# Reviewing a minibinder against an IS110 family transposase

The target is an IS110 family transposase from Bacteroidota, possibly just one domain of it. Its binding site combines loops and strands with a few helical residues, mixing exposed hydrophobic side chains with charged ones.

Target sequence: MPVSKLSHSRDFTGENFYIGLDVHKKSWSVTVRTSNLEVGHFNQAPDPKALHSYLTKKFPSGTYYSAYEAGFSETSSHIALCKLGIQNIIVHASDIPNTDKEKKNKTDVHESRSIAKYLEKGLLKPIHVLTEQATRAKRVFQAT

Starting binder, 91 residues: SAAEERAIRAEIRRKARRYVRAFERYRELLRRKGAEPPPDSPEGKRQQQLYEAKRRLERLLARPDAEISDEEIDEMIQDLLLLRVLGRQLQ

Co-folded model of the target and the binder:
């Protein structure tokens, strides 16, 4: 009958995982790459905890880097990802190289695959973001 | 796209074959040198994990790509990454 699933000591210490996020109000498109290989591609809720759960379950002990374009997302997703141990950056759309497909479509929106690829290649620059304390203080001030 | 998915699957299979061969060569070198680790040592347990990952990969690689499900591709990815990580630790 069912034996409790014994977790092997899977250990991806020393492996870097690069996550491209195409963030929208109601969903995230996610691409995960490591070692010049796409190792995951899926949609999920716009929820940093869901991403963290996926990564720690599938790739335990790995080092996780993520990126998404500046746009509709508030800094709250960035802060939440970082608190979970996912080293997220926010990037300007103009700093992401366009694929031929994206150039043909004449938009600045980049697919999660492109973002993950360029993050893995070290070709993305983060923009400055407020800390959690500074963000919280700003929201309290603005509400008064 | 379908073309992107086929290319990704082909790359996964190429890397899996490369890592299987690398592990086989490593095992042969250890055998020739009489340097196989004790089976209940940390090194021996890692080698058992690598061997089992290799065997799982070989079973899937023996089947045509069209017969391999998305879930089985995910299994190949997990096993090839395990071979890569533990293989580096053995070198």

Binder helix 1 lies along target L37, E38 and R113. Helix 3 runs past target V39, F59, F12, R10 and E15. All structures and outcomes here are computed predictions, and none is measured. Each round alters the reference, meaning the best design so far.

## Around target L37 and E15

Round 1 makes E4->I/E11->K/G87->L. In helix 1, binder E4 grazes target R113 and E11 rests on L37, while G87 in helix 3 has no stable contact. The set is predicted to improve binding and becomes the reference. K11 keeps L37 and adds contact with target N36, including a hydrogen bond to its backbone, despite lying near the positive R33. I4 still grazes R113, L87 stays clear, and binder I12 loosens from L37. The N36 bond is a plausible source of the gain, but no substitution is isolated.

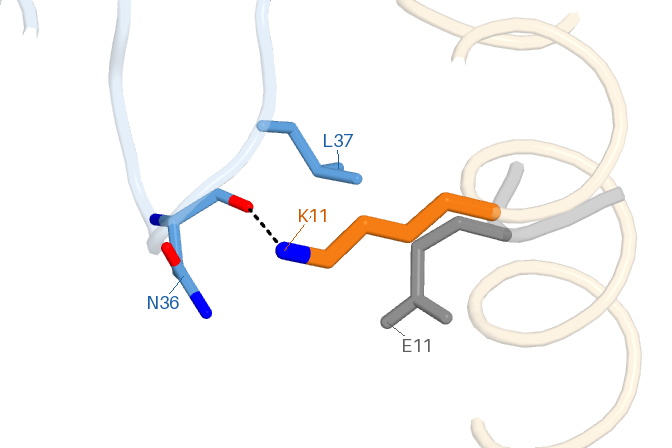
E11->K beside target N36 and L37, with the old side chain gray, the new one orange and target residues blue. Each close-up shows one of several predicted models, with close polar atoms joined by dashes; the description keeps to bonds found in a majority of the models.

Round 2 makes E5->S/R88->K. Binder E5 forms a salt bridge with target R113, close to E38, and R88 forms one with E15. The variant performs far worse than the reference in prediction and is dropped. No reliable pose emerges. Serine cannot keep the helix 1 bridge and lysine has less reach than arginine, so either may be responsible.

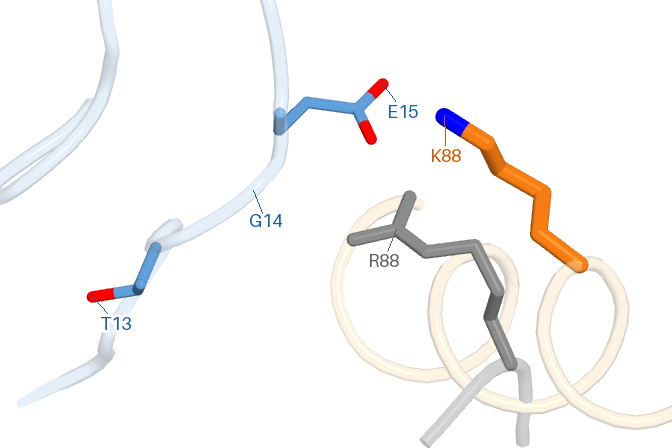
R88->K with target T13, G14 and E15.

Round 3 makes L80->F in helix 3, where the leucine lies against target L37. With this substitution, binding is expected to go down, so L80 stays. Phenylalanine still meets L37, and binder K11 moves away from R33. These contacts do not explain the loss.

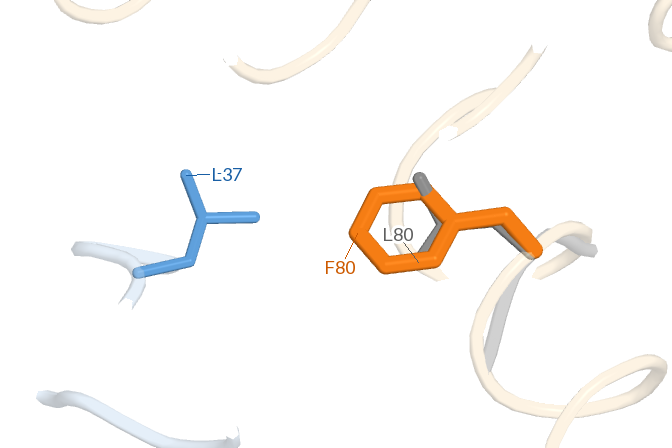
L80->F beside target L37.

Round 4 makes R56->V/R84->M. Binder R56, in helix 2, sits near the like-charged target R10. R84, in helix 3, has a salt bridge to E15 and a hydrogen bond to S35. The pair is predicted to improve binding and is kept. V56 makes no stable contact and M84 only brushes S35 and L37, while binder I4 settles against R113 and L80 eases off L37. Relief of repulsion near R10 could contribute, but a gain despite the lost polar bonds is not clearly explained.

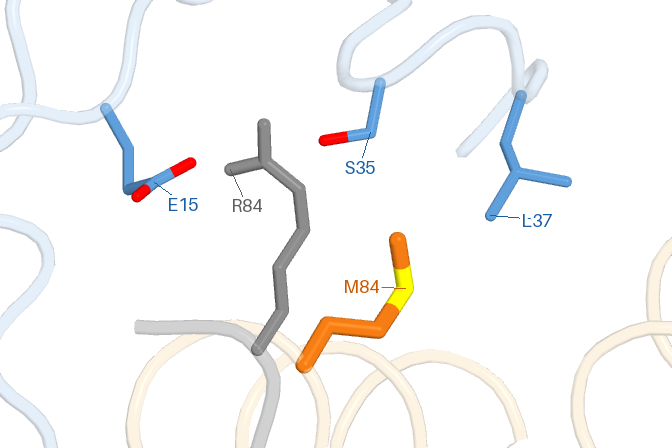
R84->M with target E15, S35 and L37.

Round 5 makes L80->I/V85->P in helix 3. Binder L80 now only skims target L37, and V85 sits against F12 and E15. The variant fares far worse than the reference in prediction, lacks a dependable pose and is discarded. Proline, which cannot donate a helical backbone hydrogen bond, is the likelier cause, though it is not tested alone.

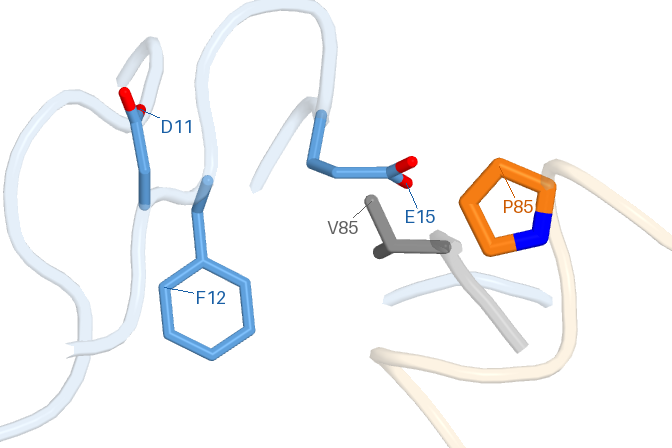
V85->P with target D11, F12 and E15.

Round 6 makes I77->T at the helix 3 contact with target V39. Binding is expected to go down, and I77 remains. Threonine still reaches V39, but being smaller and polar, it probably covers that hydrophobic side chain less well.

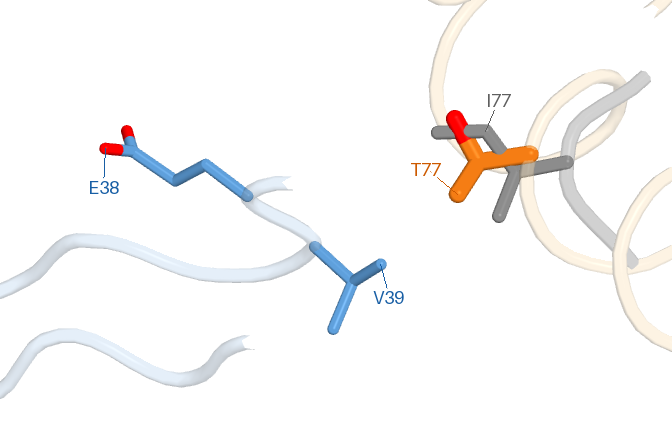
I77->T beside target E38 and V39.

Round 7 makes M84->K, replacing the methionine that brushes target S35 and L37. This is predicted to improve binding and gives the new reference. K84 lies against E15 and restores both the salt bridge to it and the hydrogen bond to S35. Binder L80 regains L37, while I4 loses its hold on R113. A positive group seems to suit this acidic, polar spot better than methionine does. Lysine and the original arginine are not directly compared.

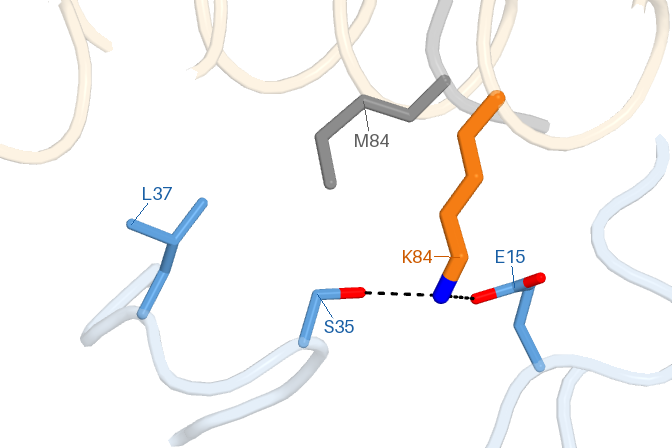
M84->K with target E15, S35 and L37.

## Target R10 and the stretch from S35 to E38

Round 8 makes E52->I/D79->W. Binder E52, in helix 2, has no stable target contact, while D79, in helix 3, forms a salt bridge with target R10. The variant performs far worse than the reference in prediction and is dropped, with no trustworthy pose. Trading that bridge for a bulky ring is the likely problem, although I52 may contribute.

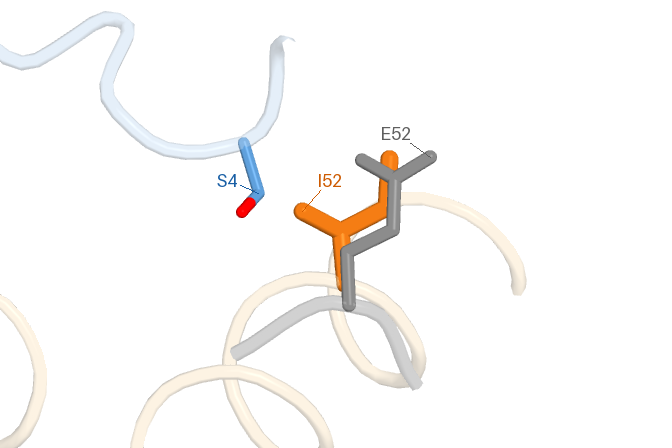
E52->I near target S4, with the variant laid onto the earlier design's pose.

Round 9 makes L82->F/K84->A in helix 3. Binder L82 lightly touches target R10 and F12, and K84 engages E15 and S35. With both applied, binding is expected to fall sharply, so neither is kept. Neither new side chain holds a contact. Losing the lysine's bonds probably matters, but methionine also lacked them in a workable design, so alanine's small size or F82 may share the blame.

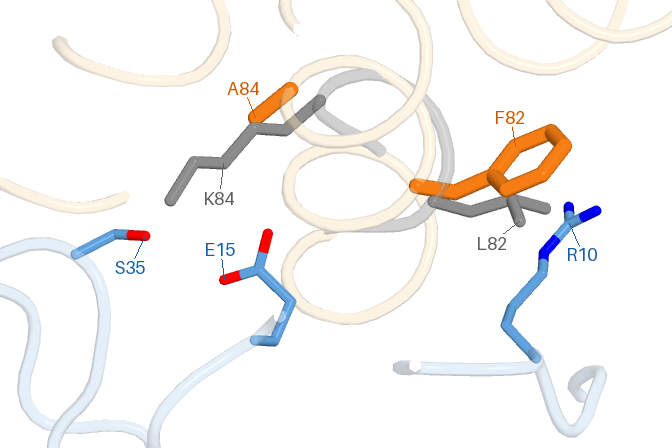
L82->F/K84->A with target R10, E15 and S35.

Round 10 makes I8->Y in helix 1, where the isoleucine rests on target E38. This is predicted to weaken binding, and I8 stays. Tyrosine keeps that contact and adds a hydrogen bond to the E38 backbone, and binder I12 regains L37. However, binder E5 loses its bridge to R113 and K11 loses its hydrogen bond to the N36 side chain. The larger ring may gain its own bond by displacing its neighbors.

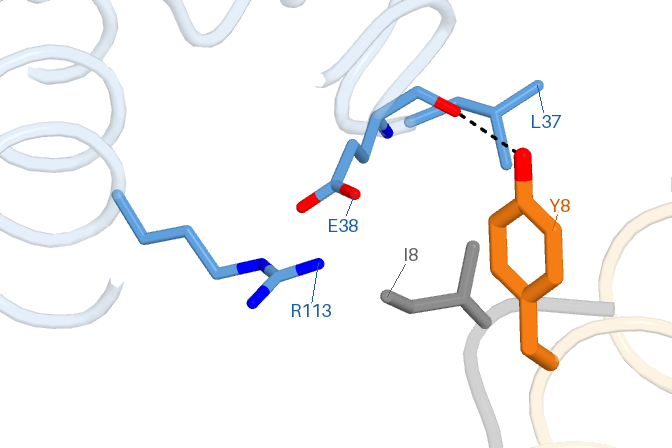
I8->Y with target L37, E38 and R113.

Round 11 makes K11->R/K84->Y. Binder K11 hydrogen bonds to target N36 and touches L37, close to R33, while K84 engages E15 and S35. The variant does far worse than the reference in prediction and is set aside. Without a reliable pose the cause is uncertain. Tyrosine removes the charge facing E15, and arginine may fit poorly near R33.

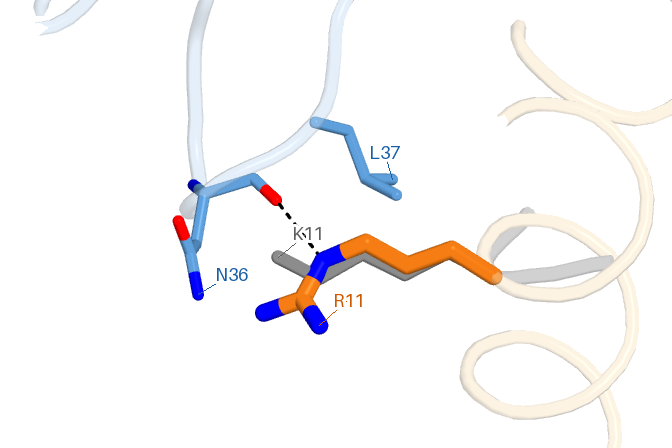
K11->R beside target N36 and L37.

## The surface of target R10, F12, K58 and F59, and its flanks

Round 12 makes Q78->L/L82->D in helix 3. Binder Q78 hydrogen bonds to target R10 and the K58 backbone, and L82 skims R10 and F12. With this pair, binding is expected to go up, and it becomes the reference. L78 keeps its backbone hydrogen bond to R10 and nestles among R10, F12, K58 and F59. D82 gains a salt bridge to R10 and a hydrogen bond to H8, and binder R88 now meets G14. Both changes look complementary, with a hydrophobe against the aromatic rings and an acid beside the arginine, so the credit cannot be divided.

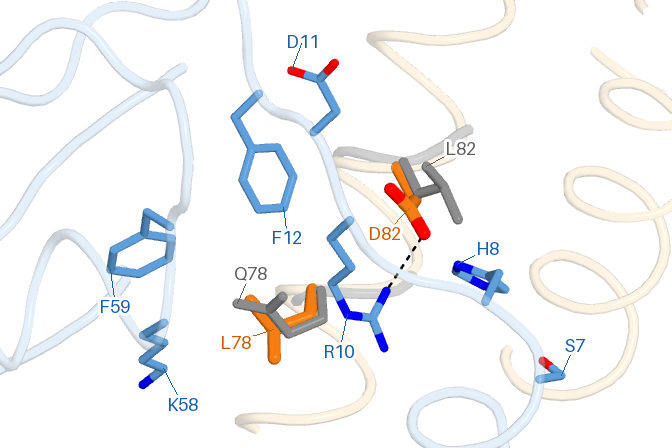
Q78->L/L82->D with target S7, H8, R10, D11, F12, K58 and F59.

Round 13 makes L78->R, replacing the leucine held among target R10, F12, K58 and F59. This is predicted to weaken binding severely, and L78 stays. No credible pose is found. Arginine probably puts positive charge between R10 and K58 while giving up the leucine's hydrophobic fit.

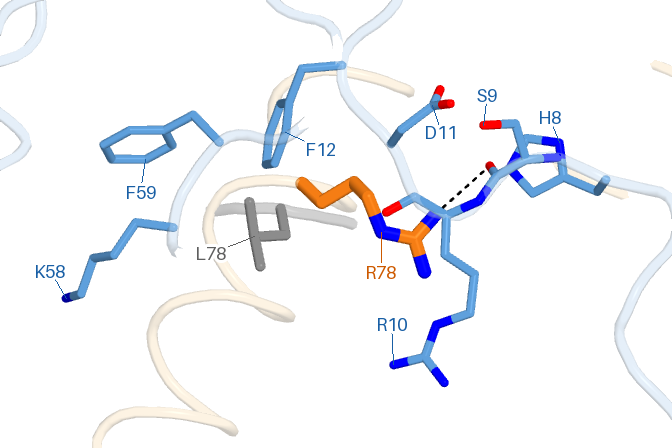
L78->R with target H8, S9, R10, D11, F12, K58 and F59.

Round 14 makes I12->T in helix 1, where the isoleucine grazes target L37 and E38. The variant performs worse than the reference in prediction and is dropped. T12 grazes only L37, and over in helix 3, binder L78 loses F12 and its backbone bond to R10. I12 may help position the helices despite its light target contact.

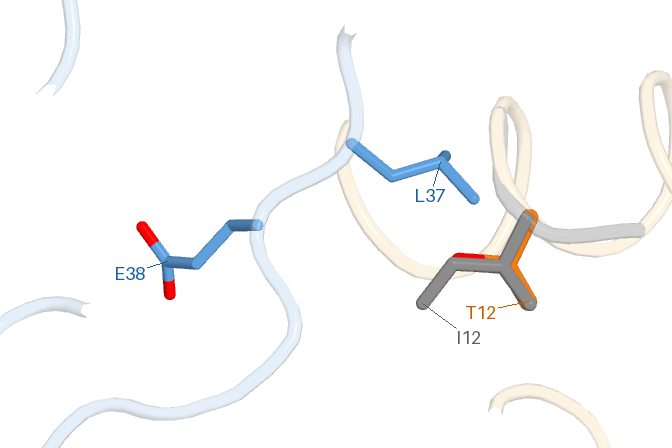
I12->T beside target L37 and E38.

Round 15 makes E71->D/D74->A in helix 3. Binder E71 has no stable contact, while D74 lies against target K58 in a salt bridge. Binding is expected to drop steeply, so both original residues remain. Neither replacement holds a contact, and binder L78 again loses F12 and its backbone bond to R10. The missing K58 bridge is the likeliest cause, though it is not isolated.

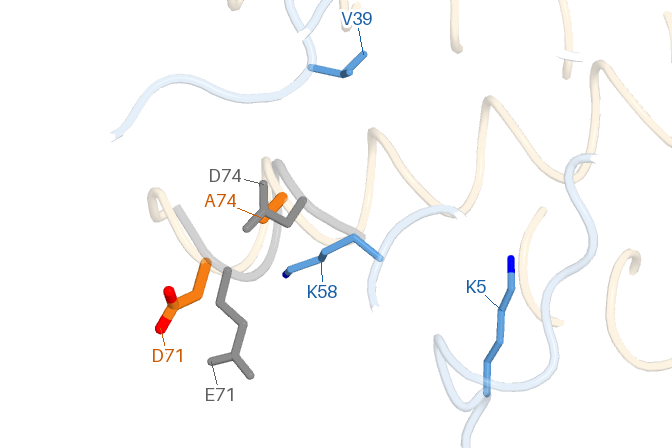
E71->D/D74->A with target K5, V39 and K58.

Round 16 makes A22->L/V56->R, in helices 1 and 2, where neither residue has a stable target contact. The pair is predicted to leave binding about the same, and the reference stands. L22 stays clear, and R56 returns a positive charge near target R10. That repulsion seems minor here, unless L22 offsets it, which casts doubt on it as the explanation for round 4.

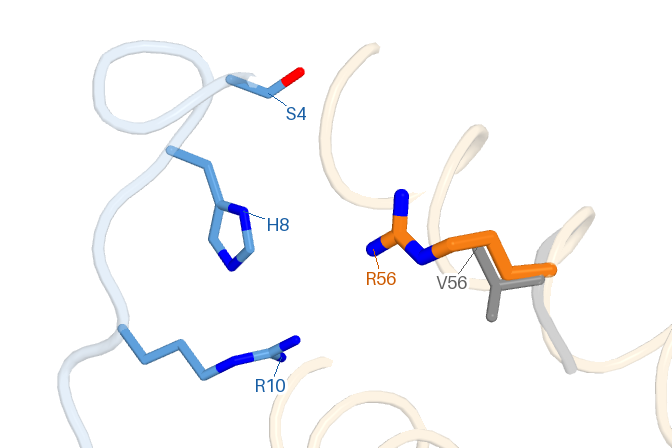
V56->R with target S4, H8 and R10.

Round 17 makes E52->F/L78->I. Binder E52 has no stable contact, while L78 sits among target R10, F12, K58 and F59. The variant performs far worse than the reference in prediction and is discarded. F52 stays off the target and the pose shifts. I78 keeps R10 and F59 but loses F12, K58 and the backbone bond, and binder K84 lies less closely against E15. Isoleucine's branching near the backbone may fit poorly, but both variants that replace E52 fare badly, so that change could matter too.

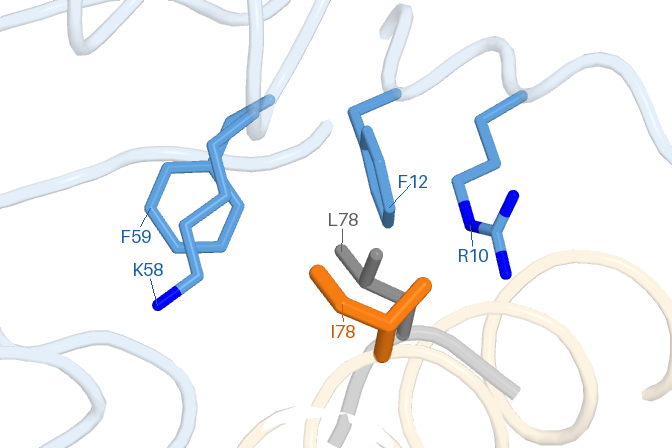
L78->I with target R10, F12, K58 and F59.

## The resulting design

The best design comes from round 12 and carries E4->I/E11->K/R56->V/Q78->L/L82->D/R84->K/G87->L relative to the start. It is predicted to bind far better than the starting binder, with a confidently modelled interface.

Final sequence: SAAIERAIRAKIRRKARRYVRAFERYRELLRRKGAEPPPDSPEGKRQQQLYEAKRVLERLLARPDAEISDEEIDEMILDLLDLKVLLRQLQ

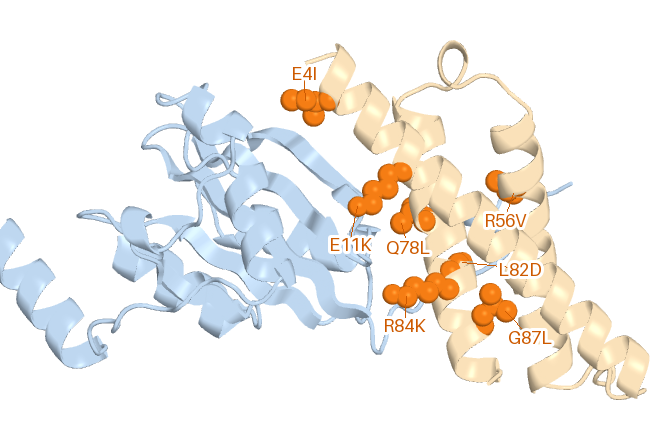
The whole final complex, with the target pale blue, the binder pale orange and side chains that differ from the start as orange spheres.

## What the target wants

The predictions favor an aliphatic center on helix 3. Binder L78 and the unvaried L81 cover target F12 and F59, I77 covers V39, and L80 covers L37. Around that center they favor complementary charges: D74 facing target K58, D79 and D82 facing R10, and K84 and R88 facing E15. On helix 1, they favor isoleucine at 8 and 12, along with K11 reaching target N36. The unvaried K15 bonds to the S35 backbone.

The predictions argue against positive charge at binder position 78, aromatic rings at 8 or 80, and threonine at 12 or 77. On the less certain evidence of paired substitutions, they also disfavor proline at 85, isoleucine at 78, and removing the acids at 5, 52, 74 or 79.